# A nanobody at the surface of a DUF433 protein

An arginine stood out from a loop of the target, a bacterial DUF433 domain-containing protein. The starting nanobody met its charge with aspartates and its backbone with a tyrosine.

Target sequence: MRIQIPATVDLAKYIETSMFGDRPHIRGRRVPVATIVHSACSQQWGVSELAYQFSLSEAEVLAALLYYEEHKGDIEAQEMVYQAELDRMNGLYGKD

Starting binder sequence: QVQLQESGGGLVQAGGSLRLSCAVSGIRARLADMYWYRQAPGKQRELVAIIDNNGDIDYADSAKGRFTISRDNTKNTVYLQMDNLKPEDTAVYYCNAEYRLKFYWGQGTQVTVSS

Modelled complex:
């Protein structure tokens, strides 16, 4: 009997960065990778807890974590710009 | 304190319509990515629709052409208009928000579609 192990994991199966400056997110779910990672760090949640809290499979969570490690600099830079834009927009509409 | 409160669920005949509401407090719904999810008995929770903070909208395949997500910024409320309802749409419907790297869930509202 021979067991065949895949040589690579295809992250595009799980992660989408489609068009128009979209934040990397879980394909079909629109949950941003940055949000999953931030929750993992701030809440100290493991894979199973992340899957539960975001209503994702463990495979989807692992793909997000791996994607983040492979694109960490770009994701962090994009998030800084995104949060600054939220701050600017919030100032324009005022506090409610 | 961010709070999401769903309403508008109920019992409806197949082919009928319902409009769900999600009243948002503690954040501006306009600045969040706003989602509707649903969970049928014995099934995993699934995405139904999203309206992001740019106003871009996407739907799950099961909802396309029948459901419409919208946002009323003056009421800080998100809606899901559900038309041509089918028994398969029976589920608890949840409002959700992603804001500044946090996910928030509402309590859910039951939708039951009878044949």
């Amino acid at each position: 009997m021979r067991i065949q192990i895949p040589a690579t994991v295809d992250l595009a199966k799980y992660i989408e960065t489609s068009m128009f400056g979209d934040r990397p997110h879980i394909r079909g779910r629109r949950v941003p990778v940055a949000t999953i990672v931030h929750s993992a760090c701030s809440q100290q949640w493991g894979v199973s807890e992340l899957a539960y809290q975001f209503s994702l499979s463990e495979a989807e969570v692992l793909a997000a974590l791996l994607y983040y490690e492979e694109h960490k600099g770009d994701i962090e830079a994009q998030e800084m710009v995104y949060q600054a834009e939220l701050d600017r927009m919030n100032g324009l509409y005022g506090k409610d | 304190q961010v709070q999401l409160q769903e309403s508008g669920g109920g019992l409806v005949q197949a082919g009928g319509s319902l409009r769900l509401s999600c009243a948002v407090s503690g954040i501006r719904a306009r600045l969040a990515d706003m989602y509707w999810y649903r969970q049928a008995p014995g099934k995993q929770r699934e995405l139904v629709a999203i309206i992001d903070n740019n106003g871009d909208i996407d739907y799950a395949d099961s909802a396309k052409g029948r459901f419409t997500i919208s946002r009323d910024n003056t009421k800080n409320t998100v809606y899901l208009q559900m038309d041509n309802l089918k028994p398969e749409d029976t589920a608890v419907y949840y409002c959700n928000a992603e804001y500044r790297l946090k996910f928030y869930w509402g309590q859910g509202t039951q939708v039951t579609v009878s044949s």

All structures and outcomes here were computed predictions, untested by experiment. Numbering runs sequentially along each chain and follows no antibody scheme.

That arginine was target Arg30, approached by the binder's CDR1 and CDR2 loops. CDR1 also reached the helix carrying target Met89 and Tyr93, while CDR3 lay among target Thr35, Phe54 and Leu86. Each variant introduced one or two swaps into the running best, initially the starting design, and was compared with it.

## CDR3 and its CDR2 neighbours

When p.Ile50Asp and p.Glu98Thr were introduced, predicted binding weakened. Binder position 50 only grazed target Arg30 with either side chain. Binder Glu98 had formed a salt bridge with target Arg23, rested against Pro32 and Thr35, and hydrogen-bonded to Thr35. The shorter, neutral threonine kept only the packing against Thr35, a plausible cause of the decline, although the swaps were not separated.

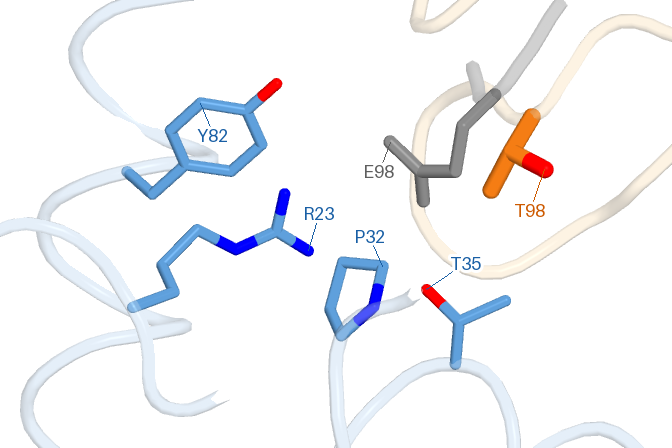
The p.Glu98Thr swap near target Arg23, Pro32 and Thr35, with the old side chain gray, the new one orange and target residues blue. Each close-up shows one of several predicted models, with close polar atoms joined by dashes; only those that persist from model to model count as bonds in the text.

The swap p.Leu101Ile seemed to hurt predicted binding badly. Binder Leu101 had nestled against target Ala34, Thr35 and His38, but the variant could not be placed reliably on the target. Isoleucine is just as large but branches closer to the backbone, so this helical surface may have been sensitive to shape.

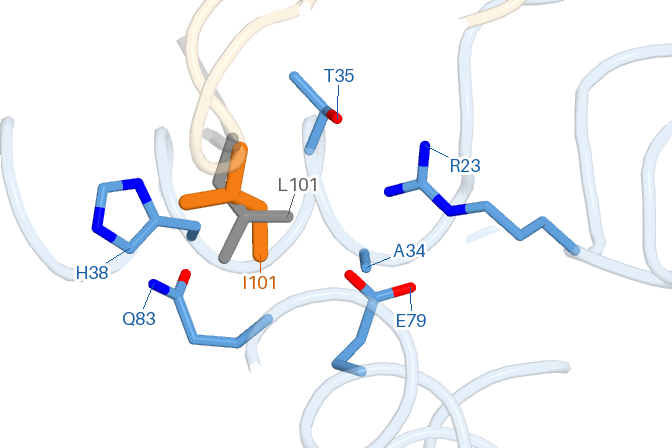
The p.Leu101Ile swap beside target Ala34, Thr35 and His38.

Checked in silico, p.Leu31Gly with p.Leu101Val looked like a severe downgrade. Binder Leu31 had covered target Met89 and Asn90, and Leu101 the patch around target Ala34. No dependable binding arrangement emerged. Both swaps removed nonpolar surface, and valine shares isoleucine's early branch, so either could have contributed.

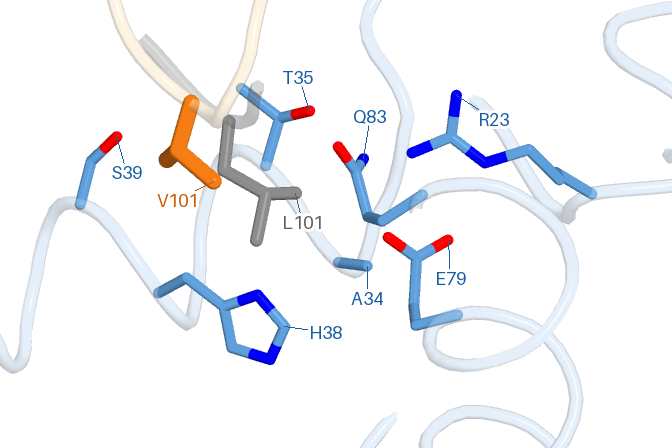
The p.Leu101Val swap beside target Ala34, Thr35 and His38.

With p.Asn53Leu and p.Phe103Thr in the binder, modelled binding weakened sharply. Binder position 53 traded a hydrogen bond to target Tyr82 for simple packing, since leucine has no polar side-chain group. Binder Thr103 still met target Phe54 but lost the phenylalanine's contact with Val31. A new hydrogen bond from binder Arg100 to target Gln83 apparently did not compensate.

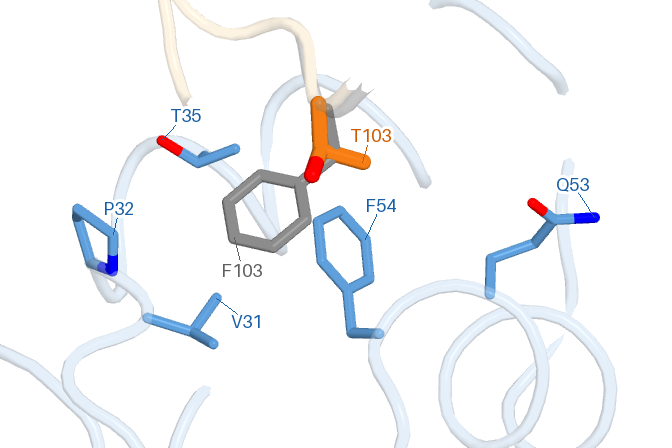
The p.Phe103Thr swap near target Val31 and Phe54.

The swap p.Phe103Ile seemed not to matter for predicted binding, and the starting design remained the running best. Isoleucine left target Val31 and lay against Gln53 and Phe54. Hydrogen bonds appeared from binder Arg45 to the backbone of target Tyr52, and from binder Arg100 to target Gln83. An aromatic ring thus appeared dispensable here.

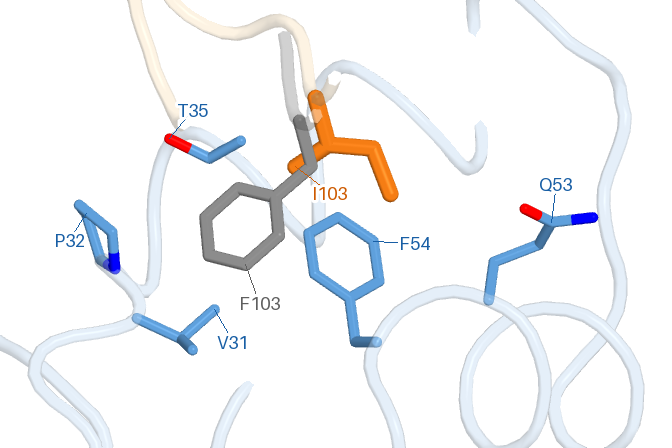
The p.Phe103Ile swap near target Val31, Gln53 and Phe54.

By computation, p.Asp58Asn with p.Arg100Ile looked like a major downgrade. Salt bridges had joined binder Asp58 to target Arg30 and binder Arg100 to target Asp87, with Arg100 also leaning on target Leu86. Removing both charges may have been costly, but the resulting complex was too uncertain to reveal new contacts.

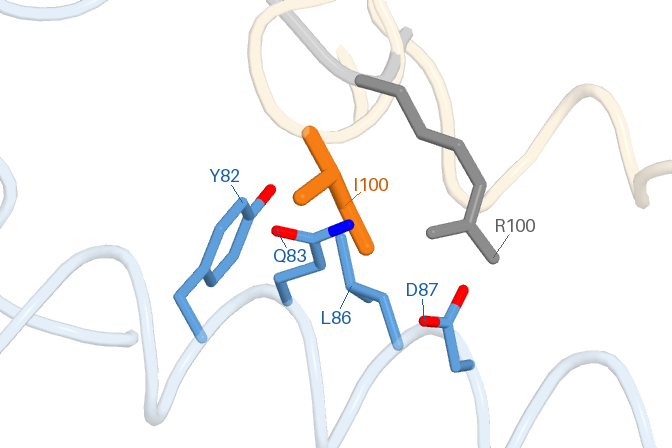
The p.Arg100Ile swap near target Gln83, Leu86 and Asp87.

## The CDR1 and CDR2 face

When p.Arg28Tyr was introduced, predicted binding stayed about the same, and the swap was not kept. Both binder residues lay against target Tyr93 and hydrogen-bonded to its backbone. The positive charge therefore seemed unnecessary at this edge of the site.

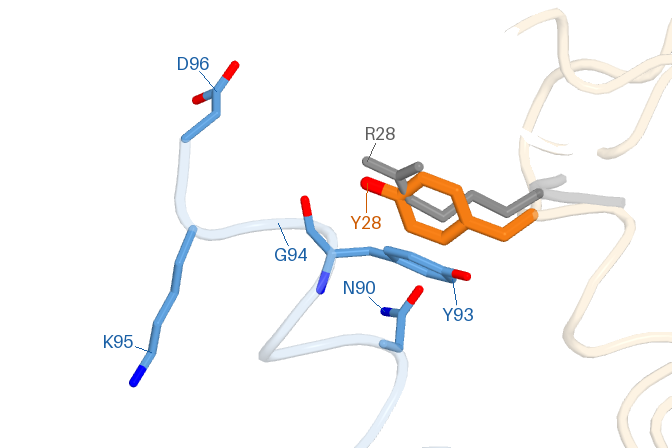
The p.Arg28Tyr swap near target Asn90 and Tyr93.

The pair p.Asp33Asn and p.Asp52Glu seemed to help predicted binding, and this variant became the running best. Binder Asp33 had only brushed target Arg23 and Tyr82, whereas Asn33, whose amide can donate as well as accept, hydrogen-bonded to Tyr82 and touched target Phe20. Binder Glu52 also met Phe20, giving up the aspartate's salt bridge to target Arg30. The new contacts may have outweighed that loss, but neither swap could be credited alone.

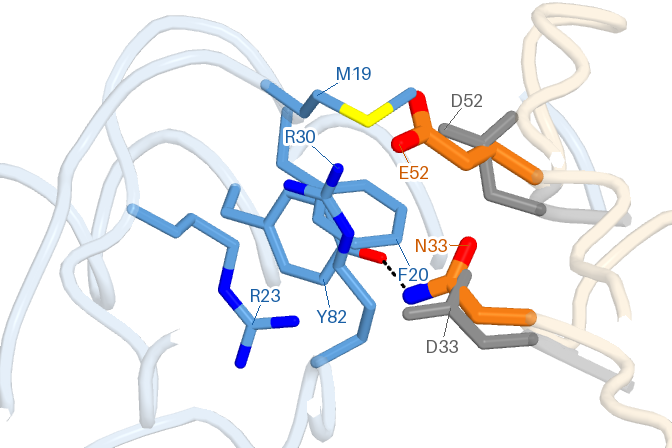
The p.Asp33Asn and p.Asp52Glu swaps among target Phe20, Arg23, Arg30 and Tyr82.

## CDR3 against the target helices

Checked in silico, p.Arg100Pro with p.Leu101Ile looked like a steep downgrade. Binder Arg100 had engaged target Gln83, Leu86 and Asp87, and binder Leu101 had met target Ala34, Thr35 and His38. The variant found no trustworthy placement. Proline removes the charge and constrains the backbone, but p.Leu101Ile had already been disruptive alone, so proline's share was unclear.

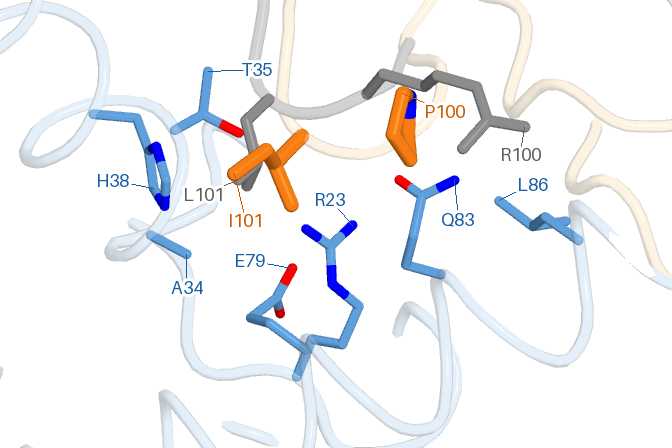
The p.Arg100Pro and p.Leu101Ile swaps near target Ala34, His38, Gln83 and Leu86.

Once p.Glu98Ala was introduced, predicted binding fell greatly. Alanine held none of the glutamate's contacts with target Arg23, Pro32 and Thr35, and the binder shifted. Binder Asn33 and Glu52 left target Phe20, Glu52 moved against target Arg30, and binder Asp58 lost its salt bridge there. This single swap suggested that the glutamate's reach and charge helped position the whole interface.

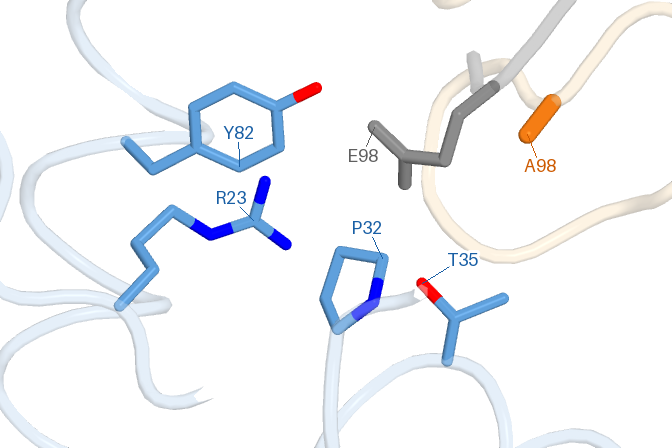
The p.Glu98Ala swap near target Arg23, Pro32 and Thr35.

The swap p.Phe103Ser seemed to hurt modelled binding. Binder Phe103 had covered target Val31 and Phe54, while the small, polar serine made no lasting contact. Taken with the threonine and isoleucine variants, this suggested that the patch needed a sizeable nonpolar partner.

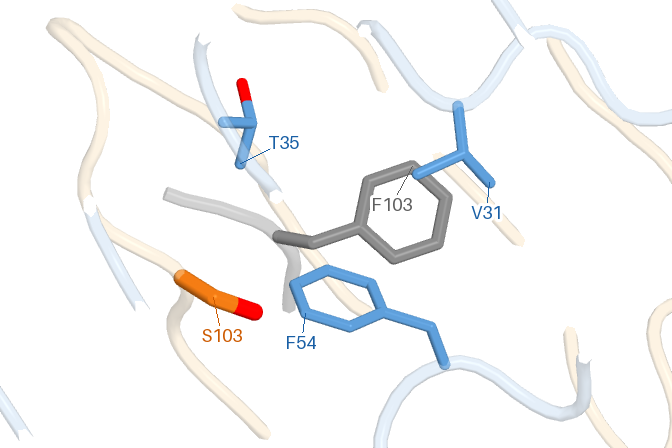
The p.Phe103Ser swap near target Val31, Thr35 and Phe54.

## From the target's last helix across to Arg30 and Phe54

By computation, p.Asn33Phe looked like a wash and was not carried forward. Binder Asn33's contact with target Phe20 and hydrogen bond to Tyr82 gave way to a ring lying against target Arg23. Aromatic rings can pair favorably with arginine, which may have balanced the losses.

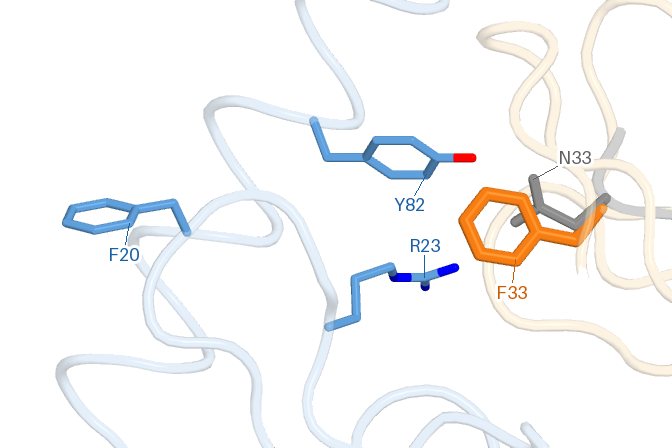
The p.Asn33Phe swap among target Phe20, Arg23 and Tyr82.

When p.Leu31Met and p.Tyr35Asn went into the binder, predicted binding weakened. Methionine kept target Met89 and Asn90 and exchanged Tyr93 for Leu86. Binder Asn35 lost the tyrosine's packing and backbone hydrogen bond with target Arg30, probably for lack of reach. Elsewhere, packing against target Phe20 disappeared, as did that between binder Glu98 and target Thr35. Binder Glu52 also came near the like charge of target Asp22, leaving several possible causes.

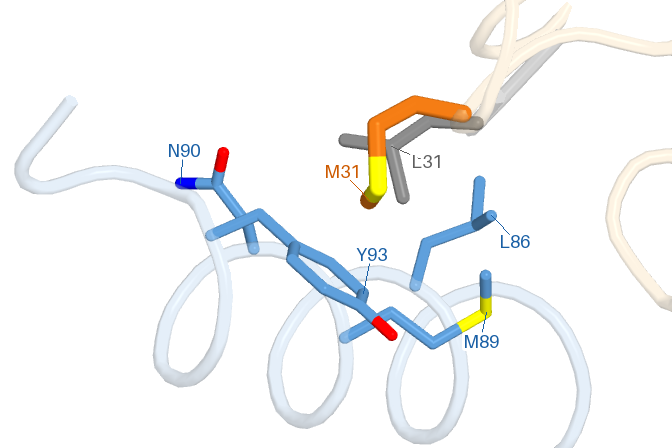
The p.Leu31Met swap along target Leu86, Met89, Asn90 and Tyr93.

Together, p.Leu31Phe and p.Arg100Asn seemed to hurt predicted binding severely. Binder Phe31 added target Leu86 to the leucine's contacts, but binder Asn100 made only a backbone hydrogen bond with target Gln83, losing Leu86 and the Asp87 salt bridge. The binder moved: its Glu52 met target Arg30, while its Tyr35 lost packing there and its Asp58 lost the salt bridge. Binder Trp105 also released the backbone of target Gln53. Either the added bulk or the missing arginine could have driven the shift.

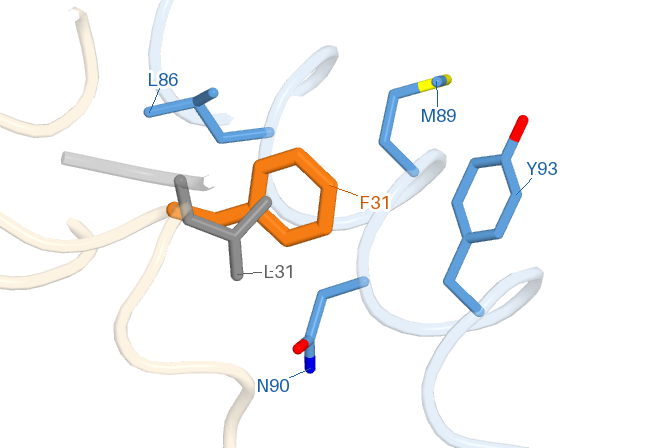
The p.Leu31Phe swap along target Leu86, Met89, Asn90 and Tyr93.

Checked in silico, p.Leu31Ile with p.Glu52Tyr looked like a large downgrade. Binder Ile31 preserved the contacts with target Met89, Asn90 and Tyr93. Binder Tyr52 merely skimmed target Arg30, and positions 52 and 33 both lost target Phe20. In CDR3, Tyr99 replaced Arg100 against target Leu86, Arg100 leaned on target Gln83, and Leu101 traded target Ala34 for Glu79. A poorly accommodated ring at binder position 52 was one possible explanation.

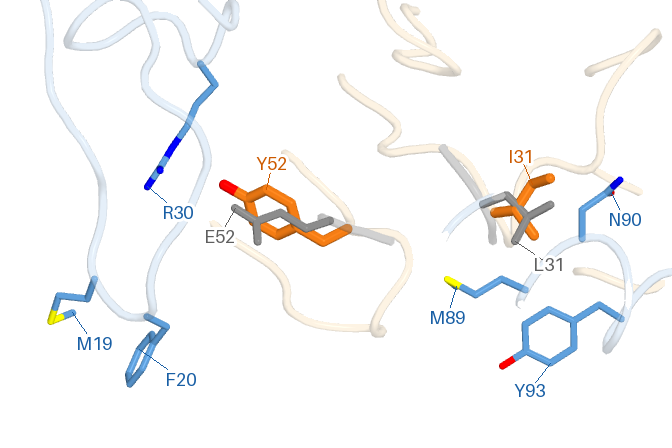
The p.Leu31Ile and p.Glu52Tyr swaps with target Phe20, Arg30, Met89, Asn90 and Tyr93.

When p.Leu31Ile and p.Asp58Leu were introduced, predicted binding improved, and both swaps joined the running best. Binder Ile31 kept target Met89 and Asn90 but lost Tyr93. Binder Leu58 replaced a salt bridge to target Arg30 with glancing contact at Gly28 and Arg30, and binder Leu47 left target Arg29. These losses did not explain the gain.

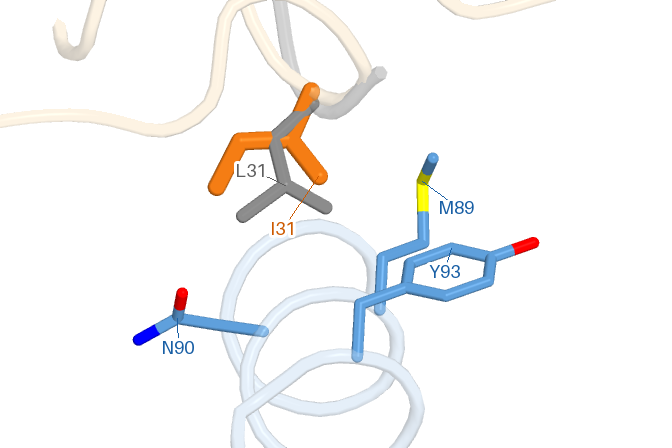
The p.Leu31Ile swap beside target Met89, Asn90 and Tyr93.

The pair p.Asn33Thr and p.Arg100Trp seemed to hurt modelled binding greatly. Binder Thr33 lost the hydrogen bond to target Tyr82 and found no stable substitute. Binder Trp100 lay across target Gln83, Leu86 and Asp87 without the arginine's hydrogen bond or salt bridge. Although binder Ile31 regained target Tyr93, packing apparently could not replace the polar interactions.

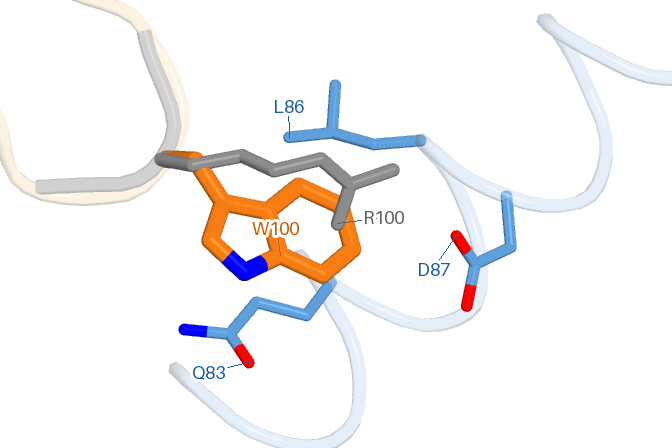
The p.Arg100Trp swap beside target Gln83, Leu86 and Asp87.

By computation, p.Phe103Ile looked like an upgrade on this background and became the running best. As before, isoleucine exchanged target Val31 for Gln53 while keeping Phe54. The same swap had been neutral in the starting design, so its value seemed to depend on the intervening swaps, in a way the local contacts did not explain.

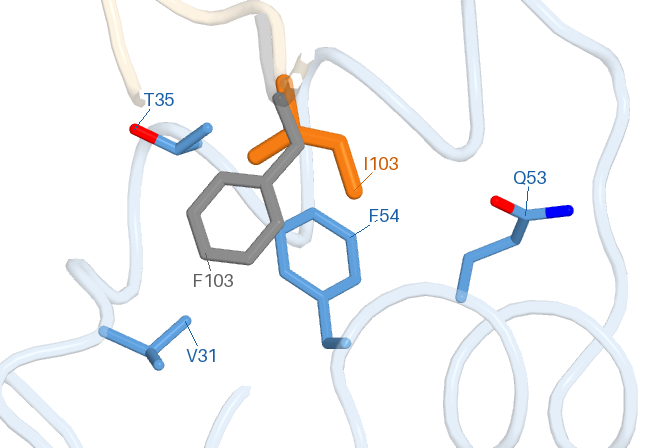
The p.Phe103Ile swap near target Val31, Thr35, Gln53 and Phe54.

## The whole interface

The overall best design carried p.Leu31Ile, p.Asp33Asn, p.Asp52Glu, p.Asp58Leu and p.Phe103Ile. It was predicted to bind far better than the start, with a confidently modelled interface.

Final binder sequence: QVQLQESGGGLVQAGGSLRLSCAVSGIRARIANMYWYRQAPGKQRELVAIIENNGDILYADSAKGRFTISRDNTKNTVYLQMDNLKPEDTAVYYCNAEYRLKIYWGQGTQVTVSS

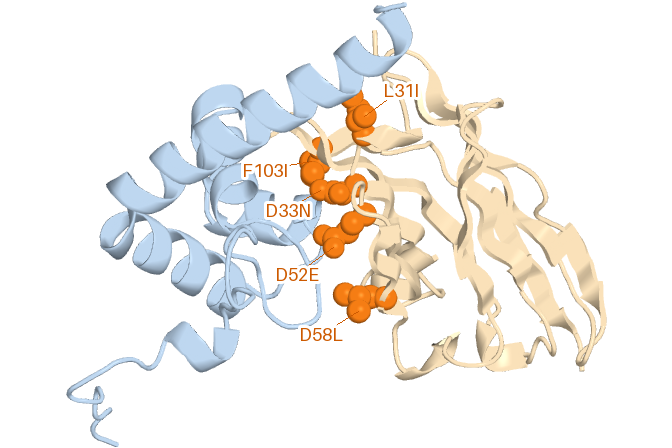
The final complex, with the target pale blue, the binder pale orange and side chains that differ from the start as orange spheres.

In this complex, binder Glu52 formed the salt bridge to target Arg30, while binder Tyr35, Ile50 and Leu58 lay against that arginine. Binder Asn33 and Asn53 hydrogen-bonded to target Tyr82, and framework residues Tyr37, Arg45 and Trp105 met the target stretch from Tyr52 to Ser55.

The predictions most clearly favored a glutamate at binder position 98 for target Arg23 and Thr35, a leucine at 101 for target Ala34 and His38, and a substantial nonpolar side chain at 103 for target Phe54. On the less direct evidence of paired swaps, they favored binder Arg100 facing target Asp87, binder Asn53 facing target Tyr82, an aliphatic residue at 31 beside target Met89, and binder Tyr35, Glu52 and Leu58 around target Arg30. Binder positions 28 and 33 each tolerated an aromatic replacement. The changes to avoid, by these predictions, were trading binder Glu98 for a short neutral residue, branching position 101 near the backbone, making position 103 small and polar, and probably replacing Arg100.